# Side-chain replacements in a minibinder against a bacterial cupin domain-containing protein

The site on this bacterial cupin domain-containing protein posed a problem of mixed chemistry. Its strands, loops and helical segments placed aromatic and aliphatic side chains among charged and polar groups, so a binder had to cover nonpolar surface without depriving the neighbouring polar atoms of partners.

Target sequence: MSLIESYSVKEAGFNPFLIREGWQIAQLNFFEEQHINNINKMEVHHDTDEVFILLEGKAVLISGAIKDNVIKFSADIVKPYVVYNVPKNVWHNIAMEEGCKLLIVEKSGTHINDVEYMPLNIAQINDLKIEAKKY

Starting sequence of the 91-residue helical minibinder: MTRAERRSWIRMFQNILKVLTGHLERATTSRDRRFYLQMIVDSAKAIRKNARAIGDPETDEGVVIEVIGIIAEYADDGAEASALIADLLSV

Co-folded model of the target and the binder:
Amino acid sequence: MSLIESYSVKEAGFNPFLIREGWQIAQLNFFEEQHINNINKMEVHHDTDEVFILLEGKAVLISGAIKDNVIKFSADIVKPYVVYNVPKNVWHNIAMEEGCKLLIVEKSGTHINDVEYMPLNIAQINDLKIEAKKY
Amino acid sequence: MTRAERRSWIRMFQNILKVLTGHLERATTSRDRRFYLQMIVDSAKAIRKNARAIGDPETDEGVVIEVIGIIAEYADDGAEASALIADLLSV
């Protein structure tokens, strides 16, 4: 019997699978809410950075900067073998294609007690899609 | 939030509850057991809130029964168990 723990995550959606005091690792497997055509909000965490690592498929990491009540979107095509960190207090979301799998590292319990959402109106959704399409 | 989104959240928290229970079973210190018990209660409260929002009392009541059993098995003493159960039922 090995002392090494191993995890295989097949469930769609957000699946924290290794949870310790202060940190957790989750796997995000594609589900329809994360398709570019279904993104209608941004999210932010105030007490943790959030690390994204591509395991399989294609994703675009989207960030938003707010100035004078206007949100400006930036998009980063997620590349294999590159580690992406979303700092605390940065509005973000991630657009995924079917089959996409991501590894996420962040403070444990973030999904329970440290998520704020900003719904986007139609103009903002269109701006987000235009930005994501550039890359 | 739609009914479908709430069901997806319930499934996510049910899976998280299973993961946390596995971690709790492997825990070797009182500090780690307390940490996992609190996260289990917090996850169960999320399940309860979403189950009520979609009119699913079987899921709400079922998670209460399950988590009370876990608290009874792993809490260090009666005072801790009572506090965790009160927290679970505060939803």
């Amino acid at each position: 019997m090995s002392l090494i723990e191993s995890y295989s995550v097949k469930e769609a959606g957000f699946n924290p699978f290794l949870i310790r005091e202060g940190w957790q690792i989750a796997q995000l497997n594609f589900f329809e809410e994360q398709h570019i055509n279904n993104i209608n909000k941004m999210e932010v965490h105030h007490d943790t950075d959030e690390v994204f690592i591509l395991l399989e498929g294609k994703a675009v990491l989207i960030s938003g900067a707010i100035k004078d009540n206007v949100i400006k979107f930036s998009a980063d095509i997620v590349k294999p073998y590159v580690v992406y960190n979303v700092p605390k207090n940065v509005w973000h979301n991630i657009a995924m294609e079917e089959g996409c799998k991501l590894l996420i590292v962040e403070k444990s319990g973030t999904h329970i007690n440290d998520v704020e959402y900003m719904p986007l109106n139609i103009a903002q959704i269109n701006d987000l899609k235009i930005e994501a399409k550039k890359y | 939030m739609t009914r479908a989104e709430r069901r997806s959240w319930i499934r996510m928290f049910q899976n998280i509850l299973k993961v946390l229970t596995g971690h709790l079973e492997r825990a070797t210190t009182s500090r780690d057991r307390r940490f996992y018990l609190q996260m289990i209660v917090d996850s169960a409260k999320a399940i309860r809130k979403n189950a009520r929002a979609i009119g699913d009392p079987e899921t709400d009541e079922g998670v209460v029964i399950e988590v009370i059993g876990i608290i009874a098995e792993y809490a260090d003493d009666g005072a801790e168990a009572s506090a965790l159960i009160a927290d679970l039922l505060s939803v």

All structures and effects on binding were computed, and none was measured. Each trial was compared with the working design, the best one up to that point. Residues belong to the binder unless assigned to the target.

## Trial 1: His23→Leu

His23, in helix 1, lay against target Leu18 and Ile19 and hydrogen-bonded to the latter's backbone. On this prediction, its replacement by leucine would make binding weaker. Leu23 retained only the packing against target Ile19, while Phe13 reached target Ile112. Leucine's inability to make the hydrogen bond probably contributed, and histidine was kept.

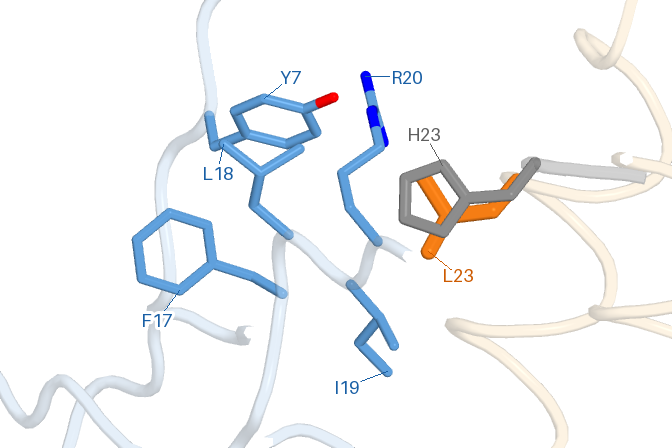
His23→Leu beside target Leu18 and Ile19, with the old side chain in gray, the new one in orange and target residues in blue. The close-ups each come from a single predicted structure, whose polar contacts are dashed; some don't hold up in repeat predictions, and the text doesn't count them.

## Trial 2: Phe35→His

Phe35, in helix 2, rested on target Arg20 and Glu21. The predicted effect of Phe35→His on binding was negative. His35 touched only target Glu21, and gains elsewhere, including a salt bridge from Glu5 to target Lys41, did not compensate. The smaller, more polar ring presumably covered this surface less well, and it was discarded.

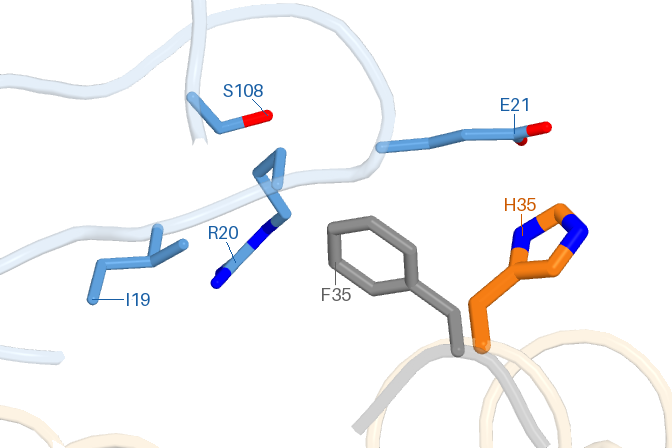
Phe35→His with target Arg20 and Glu21.

## Trial 3: Asn15→Arg and Phe35→His

Phe35→His was combined with Asn15→Arg in helix 1, where the asparagine grazed target Glu11 and Asn15. Under this pair, computed affinity went down. Arg15 hydrogen-bonded to target Asn15 and the backbone of target Phe14, but His35 again lacked contact with target Arg20. The histidine may have explained the loss, though the arginine was not tested alone. Neither was kept.

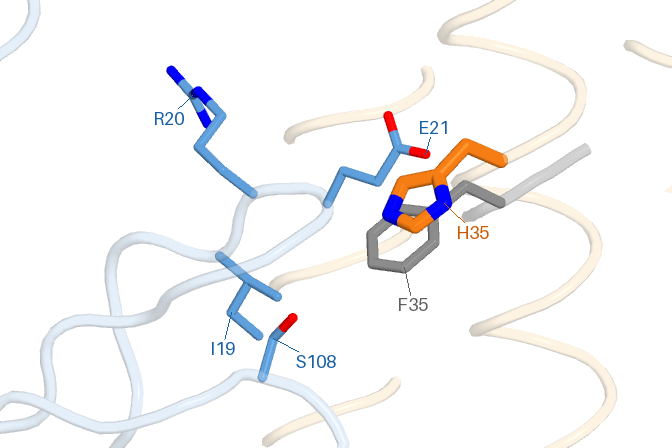
Phe35→His near target Ile19, Arg20, Glu21 and Ser108.

## Trial 4: Tyr36→Trp

Tyr36, in helix 2, hydrogen-bonded to the backbone of target Ile19. Under Tyr36→Trp, modelled binding was worse. Trp36 leaned on target Arg20 and made no such bond, suggesting that a larger ring could not substitute for a well-placed hydroxyl. Tyrosine stayed.

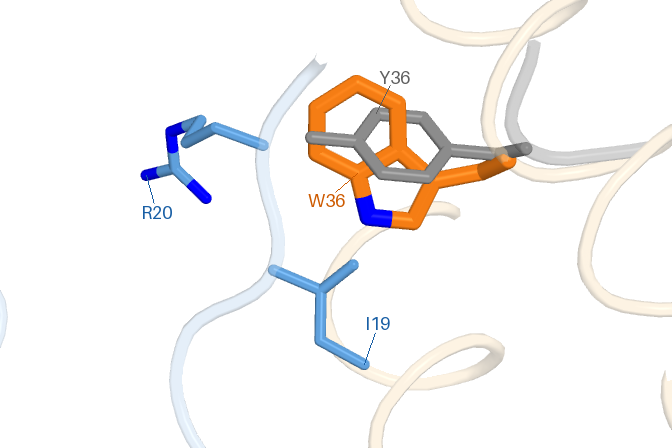
Tyr36→Trp with target Ile19 and Arg20.

## Trial 5: Arg34→Lys

Arg34, in helix 2, had no persistent contact with the target. On this prediction, Arg34→Lys would leave binding about the same. Lysine also stayed clear of the target and preserved the charge, which probably accounted for the tolerance. The working design was unchanged.

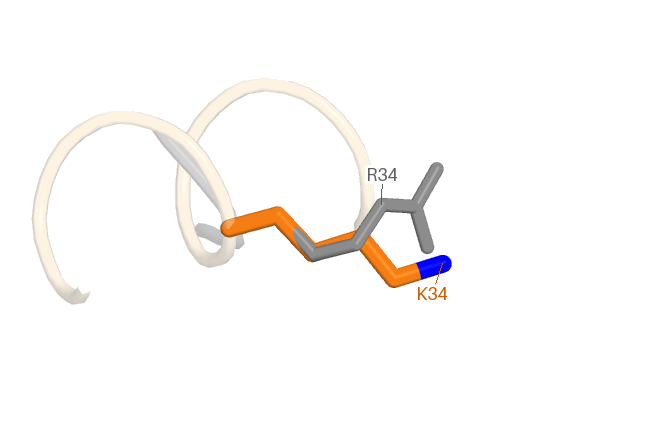
Arg34→Lys, with no target residue near enough to be drawn.

## Trial 6: Phe35→Tyr

Phe35→Tyr added a hydroxyl to the ring lying on target Arg20 and Glu21. Its computed effect on binding was negative. Tyr35 kept both contacts and hydrogen-bonded to target Ser108, so the contacts did not explain the result. Removing water from the hydroxyl may have cost more than the bond returned. Phenylalanine was retained.

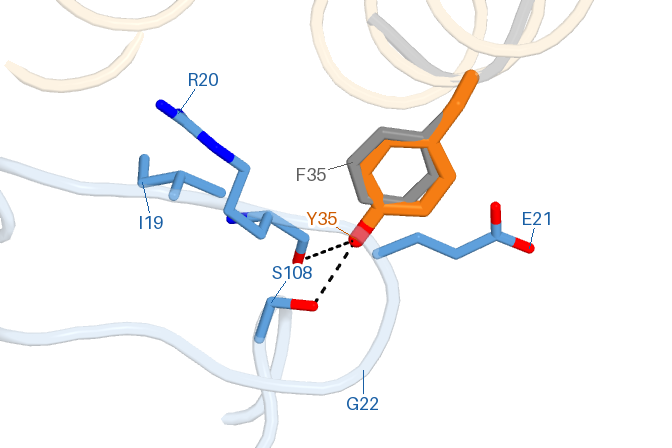
Phe35→Tyr with target Arg20, Glu21 and Ser108.

## Trial 7: Trp9→Asp and Val19→Tyr

In helix 1, Trp9 touched target Tyr117 and Val19 touched target Phe17. Under Trp9→Asp and Val19→Tyr, predicted affinity went up. Asp9 made no lasting contact, whereas Tyr19 spread across target Asn15, Pro16 and Phe17 and hydrogen-bonded to target Glu11 and Asn15. Ser8 also gained a hydrogen bond to target Glu33. A ring with a polar tip plausibly suited this mixed patch, although neither replacement was isolated. Both entered the working design.

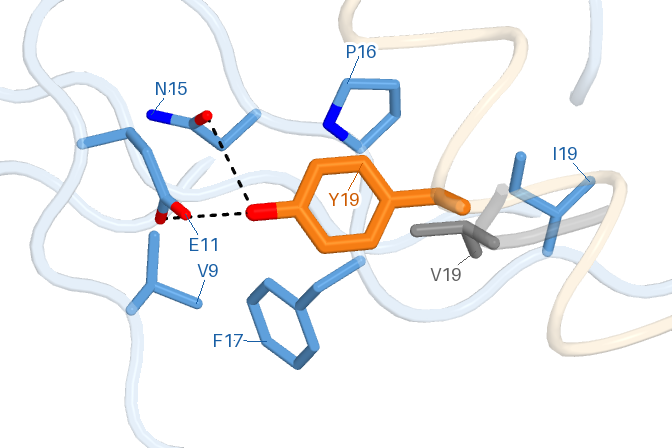
Val19→Tyr with target Glu11, Asn15, Pro16 and Phe17.

## Trial 8: Tyr19→Val and Tyr36→Asn

Tyr19, covering target Asn15 to Phe17, was returned to valine, and Tyr36, now touching target Ile19 and Arg20, became asparagine. Under these replacements, predicted binding was worse. Val19 met target Phe17 and Ile19 without hydrogen bonds, and Asn36 lost steady contact. Both shorter side chains probably lacked the necessary reach, but their effects could not be separated. Both tyrosines stayed.

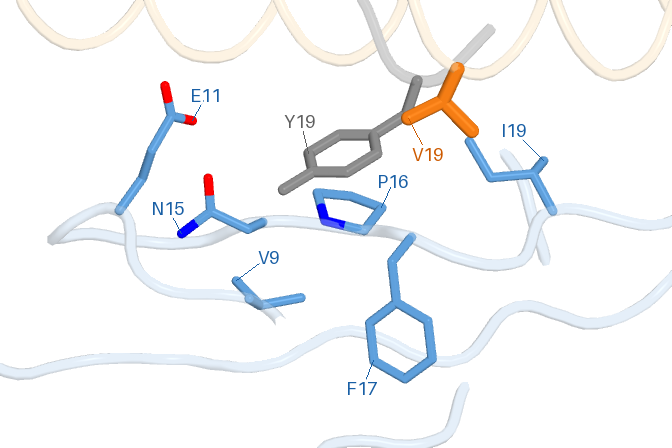
Tyr19→Val with target Asn15, Pro16, Phe17 and Ile19.

## Trial 9: Glu5→Ser

Glu5, early in helix 1, only brushed target Glu33, Asn40 and Lys41. On this prediction, Glu5→Ser would make binding essentially no different. Ser5 remained marginally in touch with target Lys41, suggesting that neither side chain contributed much. Serine was not adopted.

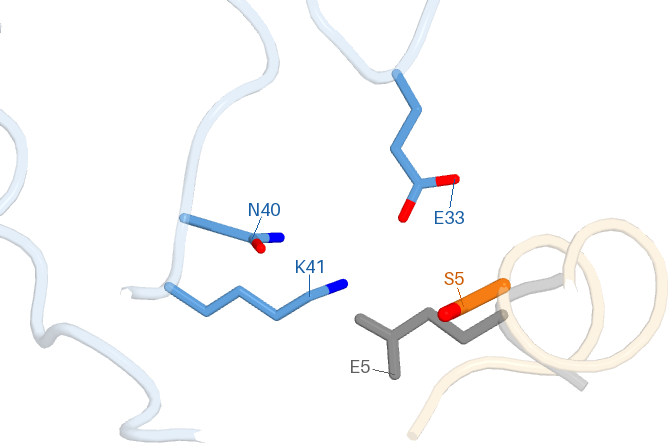
Glu5→Ser with target Glu33, Asn40 and Lys41.

## Trial 10: Met12→Val

Met12, in helix 1, lay against target Phe14 and His111. The modelled effect of Met12→Val on binding was neutral. Val12 held neither contact, which implied that the packing of the flexible methionine was worth little. The working design kept Met12.

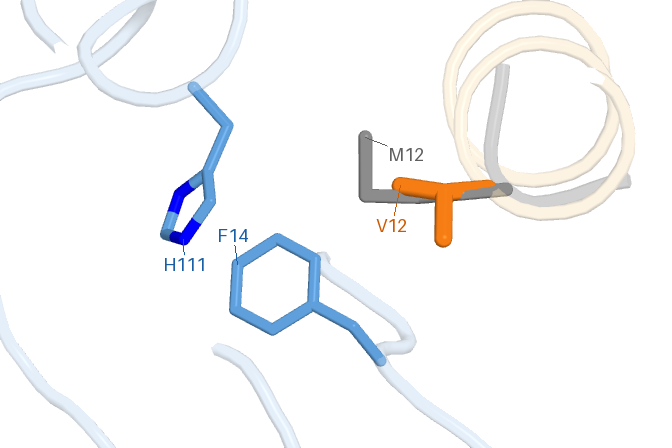
Met12→Val with target Phe14 and His111.

## Trial 11: Ile16→Tyr

Ile16, in helix 1, contacted only target Pro16. Under Ile16→Tyr, computed affinity went up. Tyr16 nestled among target Phe14, Pro16, Ile19, Gln24 and Ile112 and hydrogen-bonded to that glutamine. The ring apparently filled a largely nonpolar space that isoleucine had left open, while its hydroxyl found a partner. The gain belonged to this single replacement, which was carried forward.

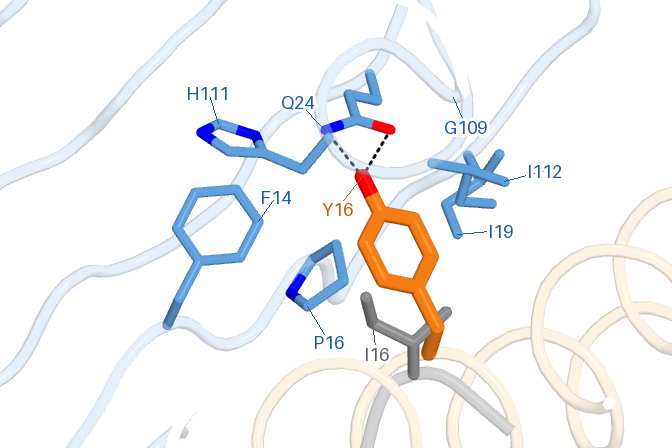
Ile16→Tyr with target Phe14, Pro16, Ile19, Gln24 and Ile112.

## Trial 12: Glu5→Gln and Ala86→Arg

Glu5 now hydrogen-bonded to target Asn40, while Ala86, in helix 4, had no stable target contact. Under Glu5→Gln and Ala86→Arg, modelled binding was better. Gln5 lay against target Lys41 and hydrogen-bonded to it, and Arg86 stayed off the interface. Met1 also reached target Tyr117, and Tyr16 reached target His111. The new contacts or a more positive binder charge could have helped at this glutamate-bearing site. Both replacements were kept, their individual contributions unresolved.

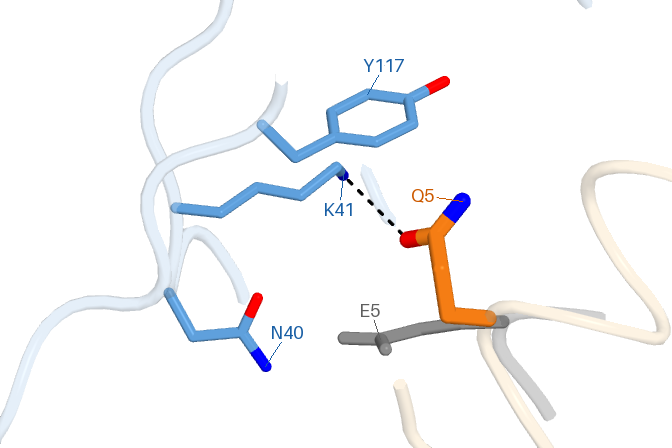
Glu5→Gln with target Asn40, Lys41 and Tyr117.

## Trial 13: Asn15→Asp

Binder Asn15 by now hydrogen-bonded to target Asn15 and the backbone of target Phe14. On this prediction, Asn15→Asp would make binding weaker. Asp15 lost both bonds and merely skimmed target Phe14. The likely cause was that a carboxylate cannot donate hydrogen bonds as an amide does, perhaps compounded by repulsion from target Glu11. Asparagine was retained.

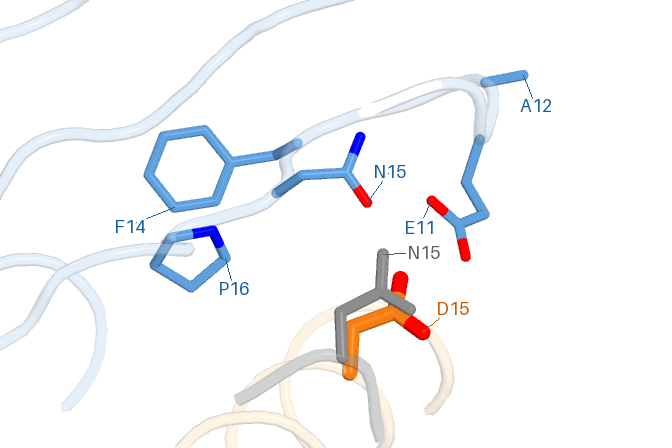
Binder Asn15→Asp with target Glu11, Phe14 and Asn15.

## Trial 14: Lys45→Arg

Lys45, in helix 2, did not consistently touch the target. The predicted effect of Lys45→Arg on binding was neutral. Arg45 likewise found no partner, and the salt bridge from Arg11 to target Glu33 disappeared without evident cost. This charge-preserving exchange probably lay too far from the target to matter and was not kept.

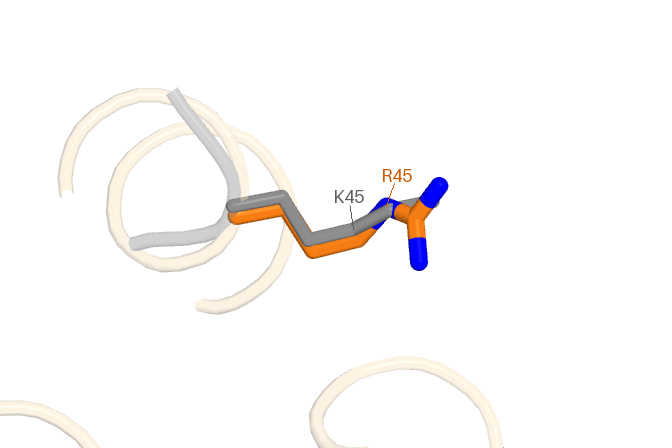
Lys45→Arg, with no target residue close enough to be shown.

## Trial 15: Arg6→Tyr, Lys18→Arg, Ser43→Val and Leu84→Phe

Lys18, in helix 1, formed a salt bridge with target Glu11, and Ser43, in helix 2, grazed target Ile112. They became arginine and valine, respectively. Arg6→Tyr in helix 1 and Leu84→Phe in helix 4 altered residues with no regular target contact. Under the four replacements, predicted affinity went up.

Arg18 preserved the salt bridge and Val43 settled against target Ile112, while Tyr6 and Phe84 remained unengaged. Tyr16 gained a hydrogen bond to the backbone of target Gly109, although Met12 and Phe13 left target His111. The nonpolar match between valine and isoleucine was a plausible contributor, but no replacement could be credited alone. All four were carried forward.

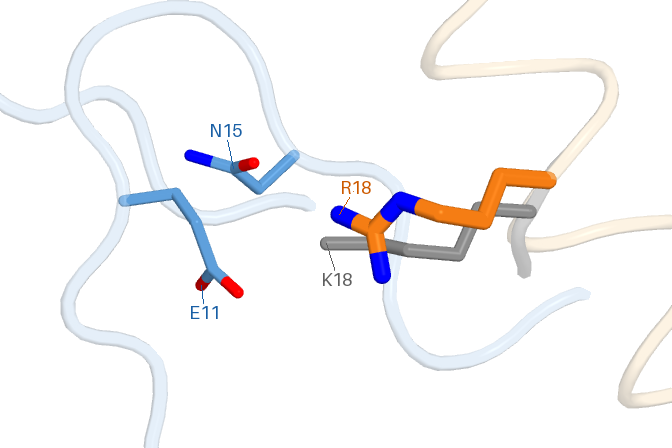
Lys18→Arg with target Glu11 and Asn15.

## Trial 16: Leu20→Phe and Val43→Leu

Leu20, in helix 1, rested on target Ile19, and Val43 on target Ile112. Under Leu20→Phe and Val43→Leu, modelled binding was far worse. Both larger residues kept their partners, but Tyr16 lost its contacts with target Ile19 and the Gly109 backbone, gaining others with target Gln24 and His111. The hydrogen bond between binder Asn15 and target Asn15 also disappeared. Extra bulk at either position may have crowded Tyr16, and the pair was rejected.

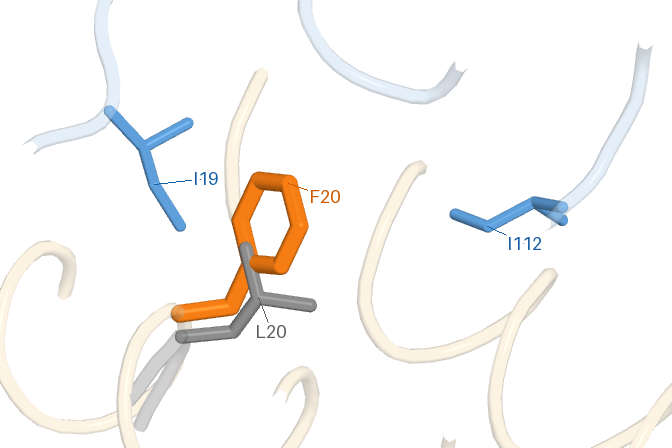
Leu20→Phe with target Ile19 and Ile112.

## The final design and the target's preferences

The best design came from trial 15 and was predicted to bind far better than the starting one. It carried Glu5→Gln, Arg6→Tyr, Trp9→Asp, Ile16→Tyr, Lys18→Arg, Val19→Tyr, Ser43→Val, Leu84→Phe and Ala86→Arg.

Final sequence: MTRAQYRSDIRMFQNYLRYLTGHLERATTSRDRRFYLQMIVDVAKAIRKNARAIGDPETDEGVVIEVIGIIAEYADDGAEASAFIRDLLSV

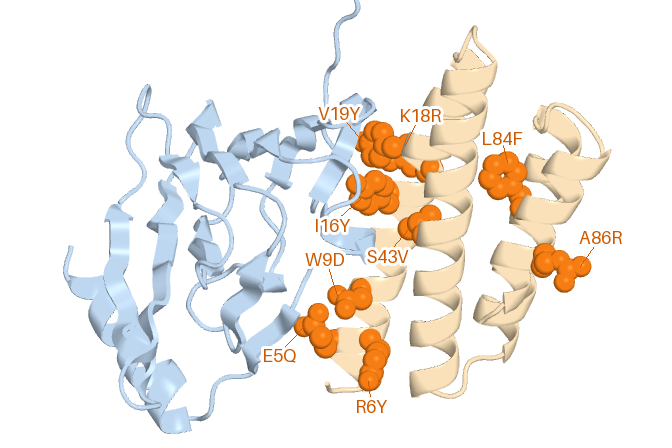
The final complex, with the target in pale blue, the binder in pale orange and side chains that differ from the start as orange spheres.

Helices 1 and 2 carried the confidently modelled interface, with Tyr16, Leu20, His23, Tyr36 and Met39 gathered around target Ile19. The predictions favored side chains that combined packing with hydrogen bonding: tyrosine at 16 and probably at 19, and histidine at 23 and tyrosine at 36 to engage the target's backbone. They also favored a hydrogen-bond-donating amide at 15 and phenylalanine at 35. The preferred design placed a compact valine at 43 against target Ile112, and paired Arg18 and Arg31 with target Glu11 and Glu21, respectively. Positions 12, 34 and 45 tolerated the replacements tried.

The predictions argued against an acid at 15, a more polar ring at 35, replacements that sacrificed the backbone hydrogen bonds at 23 or 36, and especially the joint enlargement of the nonpolar residues at 20 and 43.